# Substitutions in a minibinder against the Clostridium PTS lactose/cellobiose transporter subunit IIA

The target is subunit IIA of the Clostridium PTS lactose/cellobiose transporter.

Target sequence: MNEELIVMDIIVSAGEAKGYLYEALSKAKEGKFEEVDALFEKAEEALGRAHDIQTSLITREANGEKLNVSILFVHSQDHLMTCMSEKNLIREIIEMRRERQA

Starting binder sequence: SDEMVNLVADPRDRKAGREFLRRVAKSSPDELESLIEELIEVRAEFEADPDDPEAVVFADFLTDVIAGLRLIIRRKRSQ

The two are predicted to dock like this:
């Protein structure tokens, strides 16, 4: 059981999601709104994977496993939470830009 | 290696990210230290464009990857 690799998997998955979100914002700035929905779907899939990893750790703890909670693990959770918040805000920013283009 | 850098320099590829983690698990501490040195250089390239939100996101991501690699190296050397 390699907790460092599990934390790294959360970091990579959250990074994937945030990359798609900022790509969608870039496309909206260029007026390419037709690509935005697909990018958000990819971001949501990556966030789902990070959440599933977190849920698996919670299940292991509930089953009596003592997990080592590192500072990097806490940091990975911050990224997951901020990525979810950024998703909601970026969506609103894109919709505001879309309304102005109409 | 150059291949490992390419797997993680842009996080928007699920297959690349999964392959990166697989290779990290099998890599020696010395190989991972060489990887960290390469990633620091790639991060510096993104940091040179602080007004580009995507570059900022990629630089922050690589900072986390580097930190994680250092913890993995410590674990491997203690085995």
């Amino acid at each position: 059981m390699n907790e460092e690799l599990i934390v790294m998997d959360i970091i990579v998955s959250a990074g994937e999601a945030k990359g798609y979100l900022y790509e969608a914002l870039s496309k909206a700035k260029e007026g390419k709104f037709e690509e935005v929905d697909a990018l958000f779907e990819k971001a949501e899939e990556a966030l789902g994977r990070a959440h599933d990893i977190q849920t698996s750790l919670i299940t292991r703890e509930a089953n009596g496993e003592k997990l080592n909670v590192s500072i990097l693990f806490v940091h990975s959770q911050d990224h997951l939470m901020t990525c979810m918040s950024e998703k909601n805000l970026i969506r609103e920013i894109i919709e505001m830009r879309r309304e102005r283009q109409a | 290696s150059d291949e490992m850098v390419n797997l993680v320099a842009d996080p928007r590829d699920r297959k690349a990210g999964r392959e990166f983690l697989r290779r990290v698990a099998k890599s020696s501490p010395d190989e991972l230290e060489s990887l960290i040195e390469e990633l620091i250089e790639v991060r510096a390239e993104f940091e040179a464009d602080p007004d580009d939100p995507e570059a900022v996101v990629f630089a922050d991501f690589l900072t986390d990857v580097i930190a994680g690699l250092r913890l993995i190296i410590r674990r491997k050397r203690s085995q």

All structures and binding effects described here are computed predictions, and laboratory measurements could differ.

## p.Val8Ile

The substitution p.Val8Ile, in binder helix 1, is predicted to stabilize the complex. Valine has no lasting contact with the target, whereas isoleucine, one carbon larger, reaches target Val12 and probably buries more nonpolar surface. This variant becomes the parent.

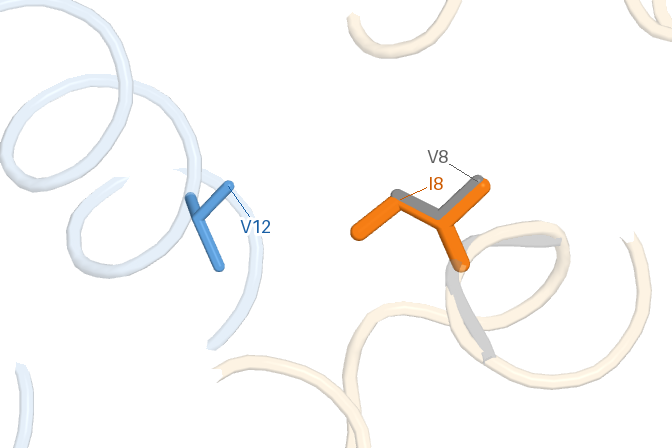
Binder p.Val8Ile beside target Val12, with the old side chain gray, the new one orange and the target residue blue. In every panel, a dashed line is a polar contact in that particular model; the description keeps to bonds found in a majority of the models.

## p.Phe20Ala, p.Phe58Gln and p.Leu71Phe

Combining p.Phe20Ala in helix 2 with p.Phe58Gln and p.Leu71Phe in helix 4 is strongly disfavored by the calculation. Binder Phe71 keeps target Leu72 and adds Glu4, but binder Ile8, Pro11 and Arg12 all lose packing. The removed phenylalanines only graze the target and may instead support the binder's fold, although the effects cannot be separated.

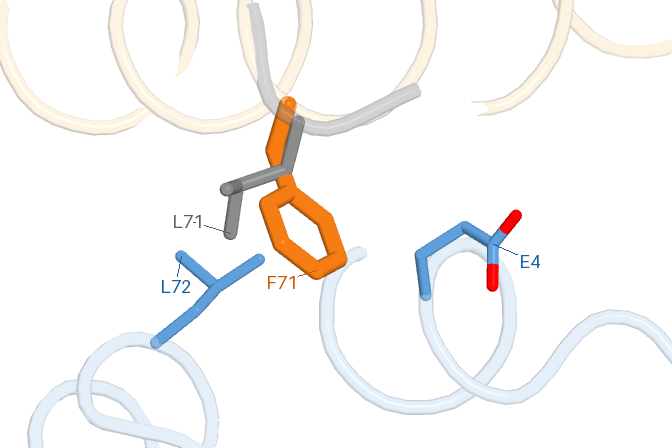
Binder p.Leu71Phe with target Glu4 and Leu72.

## p.Asp64Ala

With p.Asp64Ala in helix 4, the design is predicted to bind more weakly. The aspartate hydrogen-bonds to target His75 and His79; alanine rests against target Ile11 and His79 but cannot form those bonds. The binder shifts, and its loop loses contacts at Pro11 and Arg12, suggesting that the carboxylate helps hold it in register.

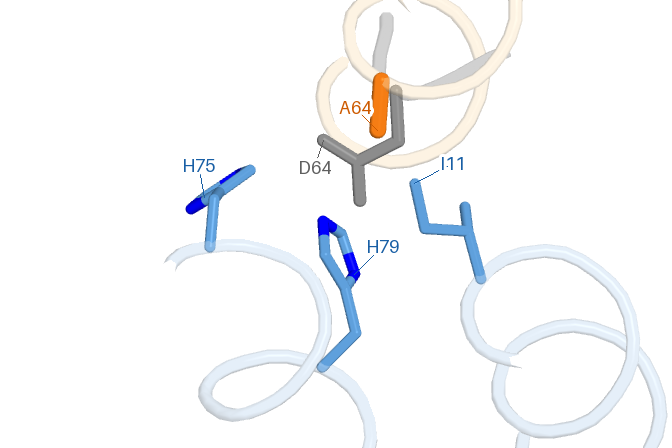
Binder p.Asp64Ala with target Ile11, His75 and His79.

## p.Pro11Met

The loop substitution p.Pro11Met is predicted to destabilize the complex greatly. Proline lies against target Gly15, where the lack of a side chain allows close approach to the helix. Methionine meets target Val12 and Glu16 instead. A compact, rigid ring seems to suit this spot better than a flexible chain.

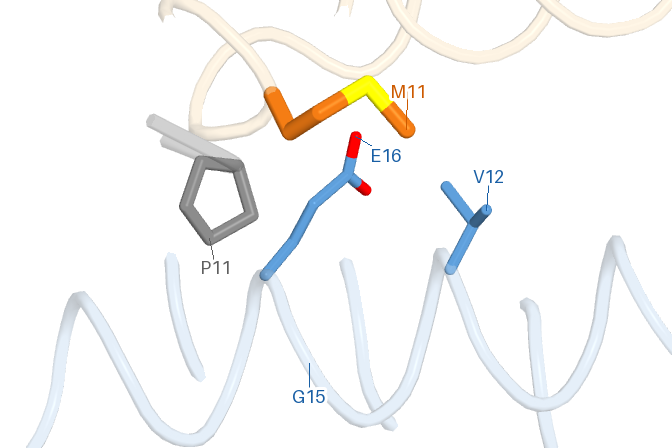
Binder p.Pro11Met near target Val12, Gly15 and Glu16.

## p.Arg12Phe, p.Phe20Tyr and p.Leu21Phe

A variant carrying p.Arg12Phe in the loop and p.Phe20Tyr and p.Leu21Phe in helix 2 is far less likely to bind, by the model. It cannot be placed reliably on the target, so its contacts are unknown. In the parent, Arg12 forms a salt bridge with target Glu23, and Leu21 fits against target Met8 and Asp9. Lost charge pairing and crowding are both possible causes.

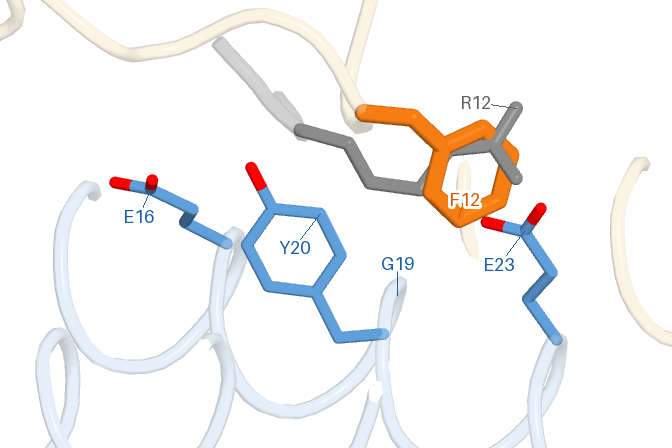
Binder p.Arg12Phe with target Glu16, Gly19, Tyr20 and Glu23.

## p.Asp64Ile

The calculation strongly disfavors p.Asp64Ile. Isoleucine touches target Ile11 and His75 but forfeits the histidine hydrogen bonds, and binder Phe61 parts from target Ile11. As with alanine, nonpolar contact apparently cannot replace the polar interaction, and the branched side chain may also disturb its neighbors.

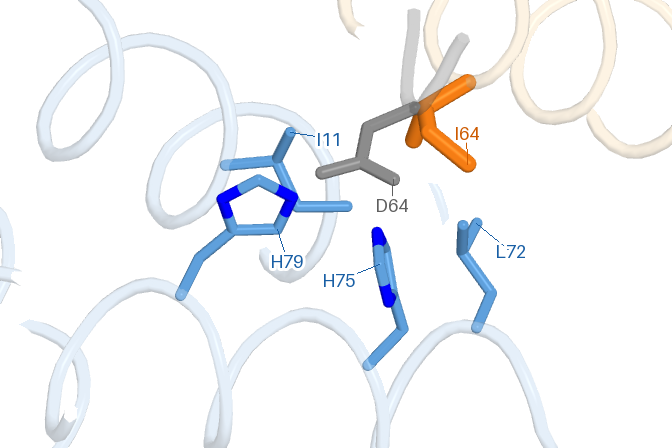
Binder p.Asp64Ile among target Ile11, Leu72, His75 and His79.

## p.Ile8Met, p.Asp13Ala and p.Phe20Gly

Together, p.Ile8Met, p.Asp13Ala and p.Phe20Gly are predicted to destabilize the complex severely. None of the new residues keeps a stable hold on the target. Position 8 loses target Val12, the loop loosens, and binder Ile72 leaves target Leu5. Glycine may weaken helix 2, but its share of the effect is unknown.

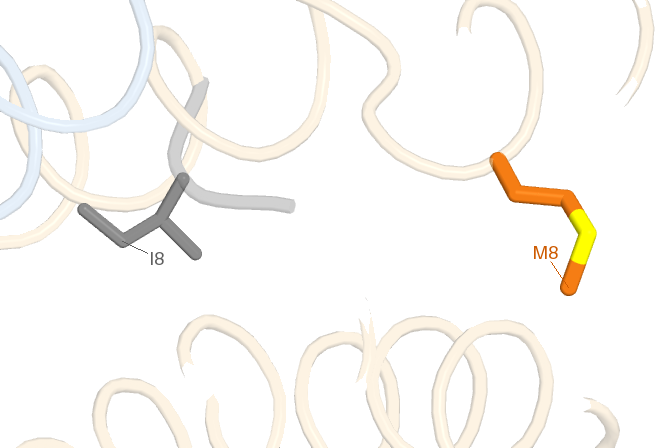
Binder p.Ile8Met, with the old binder overlaid on the new pose and no target residue near enough to draw.

## p.Arg14Glu

With p.Arg14Glu in helix 2, the design is predicted to bind more tightly. Arginine pairs with target Glu45 but also sits against the positively charged target Arg49. Glutamate gives up the first interaction and turns the likely repulsion into a salt bridge with Arg49. This variant, which retains Ile8, is the new parent.

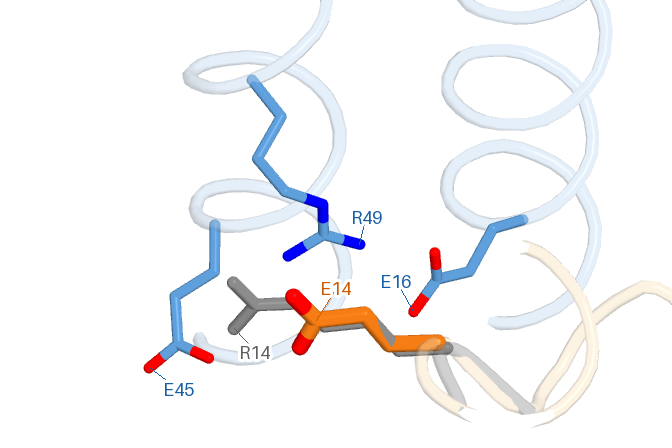
Binder p.Arg14Glu with target Glu16, Glu45 and Arg49.

## p.Asp13Asn

Predicted binding is essentially unchanged by p.Asp13Asn. Both residues only brush target Glu16 and Tyr20, so the negative charge at this loop position appears dispensable. The parent keeps Asp13.

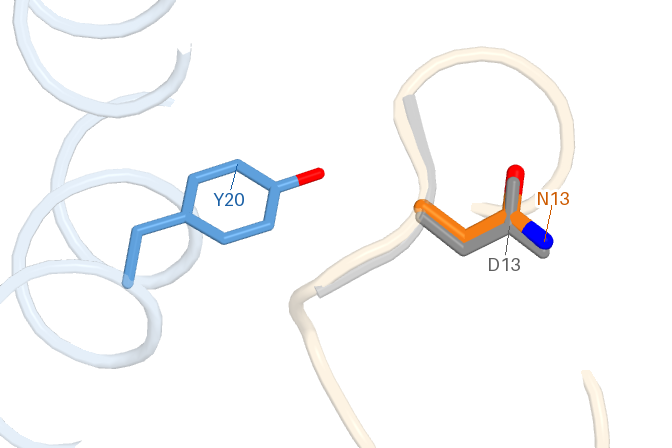
Binder p.Asp13Asn beside target Tyr20.

## p.Leu71Met

The calculation neither favors nor disfavors p.Leu71Met in helix 4. Methionine preserves the hydrophobic contact with target Leu72 and also reaches target Glu4, to no evident benefit. Leucine is retained.

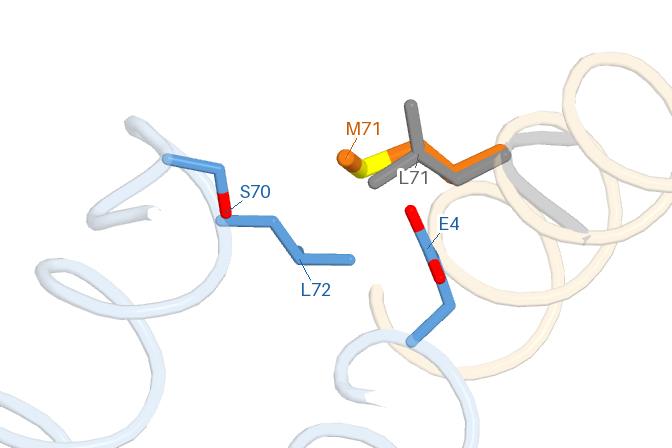
Binder p.Leu71Met with target Glu4, Ser70 and Leu72.

## p.Ile8Val, p.Arg12Lys and p.Gly17Lys

The variant with p.Ile8Val, p.Arg12Lys and p.Gly17Lys is predicted to bind much more weakly. Binder Val8 loses target Val12, while Lys12 keeps the links to target Tyr20 and Glu23 but no longer covers Gly19. In helix 2, binder Lys17 engages target Asp9, Val12 and Ser13, yet brings positive charge near target Arg49. Lost packing and repulsion may together outweigh the gains.

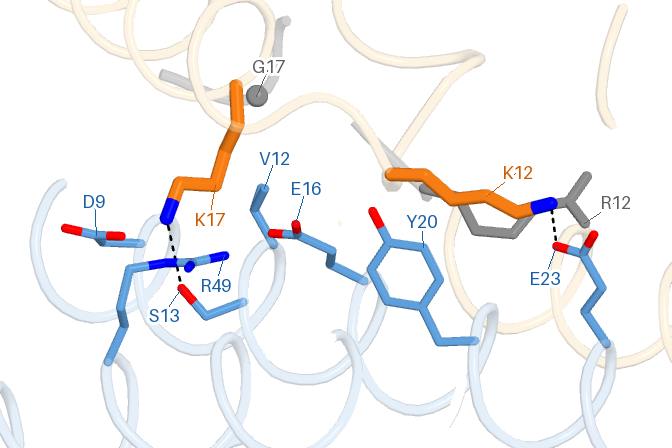
Binder p.Arg12Lys and p.Gly17Lys with target residues including Asp9, Ser13, Tyr20, Glu23 and Arg49.

## p.Pro11Leu

By the model, p.Pro11Leu makes binding far less likely. Leucine still touches target Gly15, as well as Glu16, but neighboring binder Arg12 comes away from target Gly19. Taken with the methionine variant, this suggests that proline matters for shaping the loop, beyond simply covering Gly15.

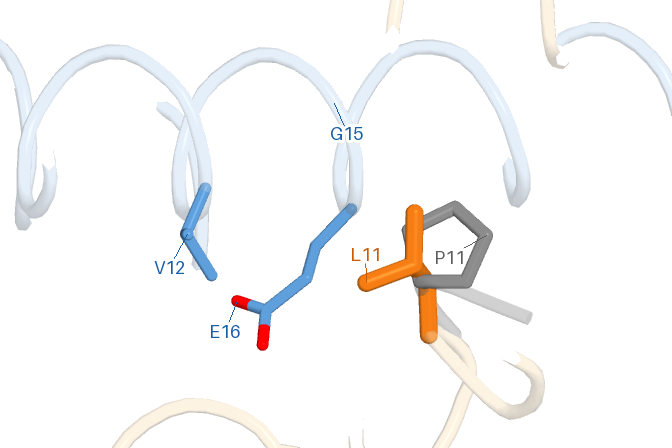
Binder p.Pro11Leu near target Val12, Gly15 and Glu16.

## p.Glu14Ala

The substitution p.Glu14Ala leaves the predicted stability of the complex about the same. The salt bridge to target Arg49 disappears, and the alanine backbone hydrogen-bonds to target Glu16. That bond may compensate, or the earlier gain here may come mainly from removing arginine. Glu14 stays in the parent.

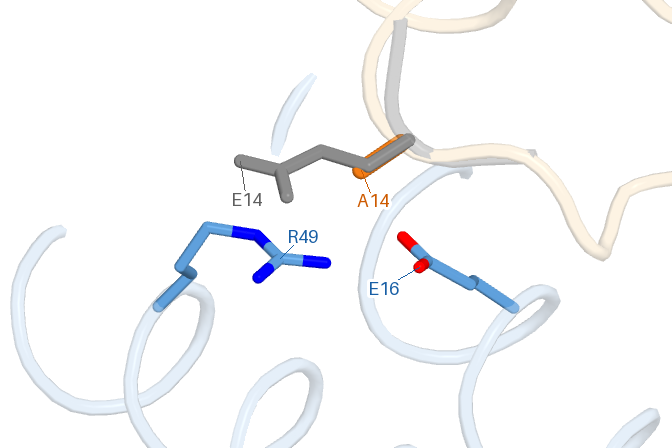
Binder p.Glu14Ala with target Glu16 and Arg49.

## p.Asp13Arg

The calculation disfavors p.Asp13Arg. Arginine itself only skims target Tyr20, but binder Pro11 leaves target Gly15, and binder Arg12 loses target Gly19 and its backbone hydrogen bond to Tyr20. New contacts form elsewhere without making up the difference. Since asparagine is tolerated, added length or positive charge probably unsettles the loop.

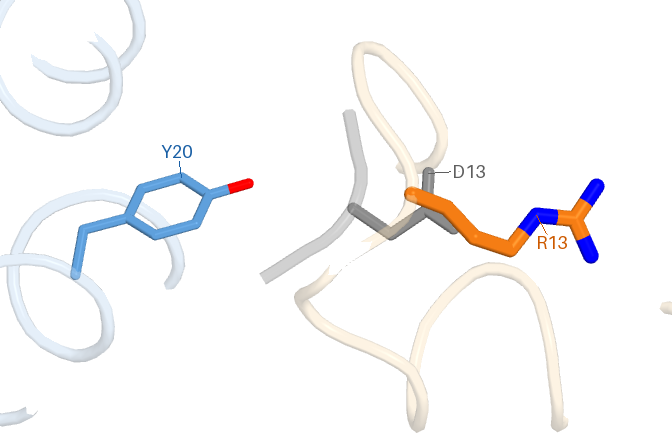
Binder p.Asp13Arg beside target Tyr20.

## p.Phe20Leu

On its own, p.Phe20Leu is predicted to destabilize the complex greatly. The parent's Phe20 has no persistent target contact, and leucine merely grazes target Val12. Yet binder Ile8, Leu71 and Ile72 separate from target Val12, Leu72 and Leu5, respectively. Such scattered losses suggest that the ring positions the binder's helices from within.

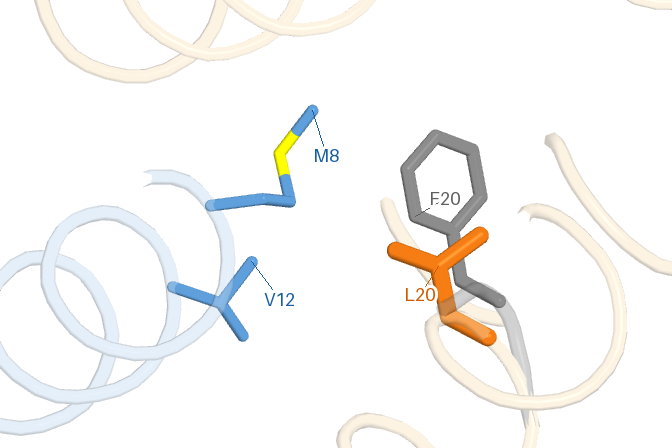
Binder p.Phe20Leu with target Met8 and Val12.

## p.Gly17Asn, p.Glu54Gln and p.Arg75Ala

The combination of p.Gly17Asn in helix 2 with p.Glu54Gln and p.Arg75Ala in helix 4 is favored by the calculation. Where glycine scarcely reaches the target, Asn17 lies against target Val12 and hydrogen-bonds to Glu16. Binder Gln54 stays on target Tyr22 and adds a hydrogen bond to the backbone of target Gly19. Binder Ala75 trades a salt bridge with target Glu4 for contact with Met1, while binder Val65 and Ile72 close onto target Met8.

The amides, both able to donate hydrogen bonds, plausibly help, but no substitution can be credited individually. All three are carried forward.

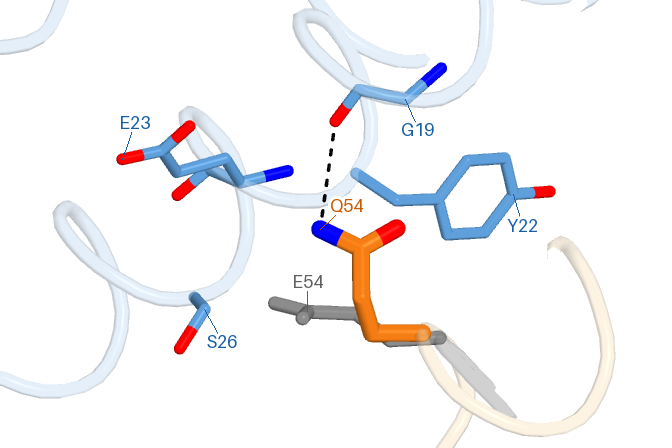
Binder p.Glu54Gln with target Gly19, Tyr22, Glu23 and Ser26.

## p.Arg12Trp, p.Val24Ile and p.Ala75Pro

Adding p.Arg12Trp, p.Val24Ile and p.Ala75Pro gives a variant predicted to bind far more weakly. Binder Trp12 spreads over target Gly15, Glu16, Gly19 and Tyr20 but lacks arginine's polar links, and binder Pro11 loses its packing. In helix 2, Ile24 gains contact with target Leu5 and Met8. Binder Pro75 leaves target Met1 and may distort helix 4. The cause cannot be assigned to one substitution, and the parent stands.

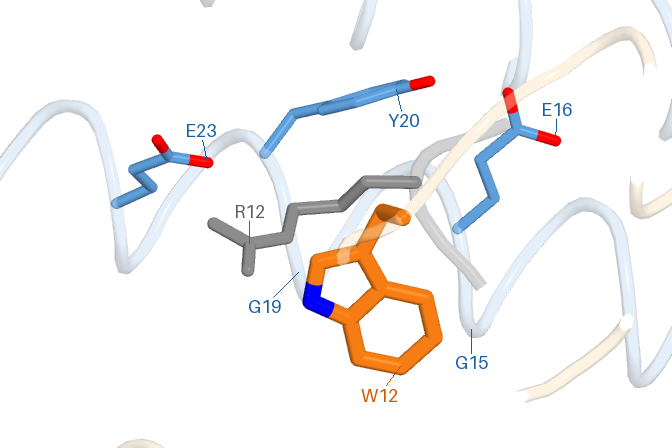
Binder p.Arg12Trp with target Gly15, Glu16, Gly19, Tyr20 and Glu23.

## The resulting design

The best design overall carries p.Val8Ile, p.Arg14Glu, p.Gly17Asn, p.Glu54Gln and p.Arg75Ala. The calculation strongly favors it over the starting binder and predicts its interface with confidence.

Final binder sequence: SDEMVNLIADPRDEKANREFLRRVAKSSPDELESLIEELIEVRAEFEADPDDPQAVVFADFLTDVIAGLRLIIRAKRSQ

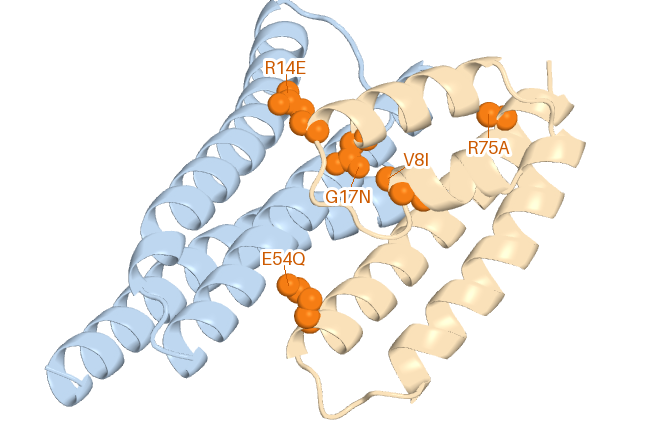
The final complex, with the target pale blue, the binder pale orange and side chains that differ from the start as orange spheres.

## What this target wants from a binder

The predictions favor nonpolar cover over target Leu5, Met8, Ile11 and Val12, supplied by binder Ile8, Leu21, Ala25, Phe61, Val65, Leu69 and Ile72. Binder Pro53 and Val57 cover target Tyr22, and leucine or methionine at position 71 suits target Leu72.

Around this surface, they favor matched polar partners. Binder Asp64 hydrogen-bonds to target His75 and His79, and glutamate or alanine is preferred to arginine at position 14, near target Arg49. Amides at binder positions 17 and 54 and alanine at 75 are supported only as a set. The binder loop fares best with Pro11 against target Gly15, aspartate or asparagine at 13, and Arg12 spanning target Gly19, Tyr20 and Glu23, although that arginine is never varied alone.

The predictions argue against nonpolar residues at binder position 64, larger flexible replacements for Pro11, and positive charge near target Arg49. They also favor keeping binder Phe20, which appears to support the interface while hardly touching the target.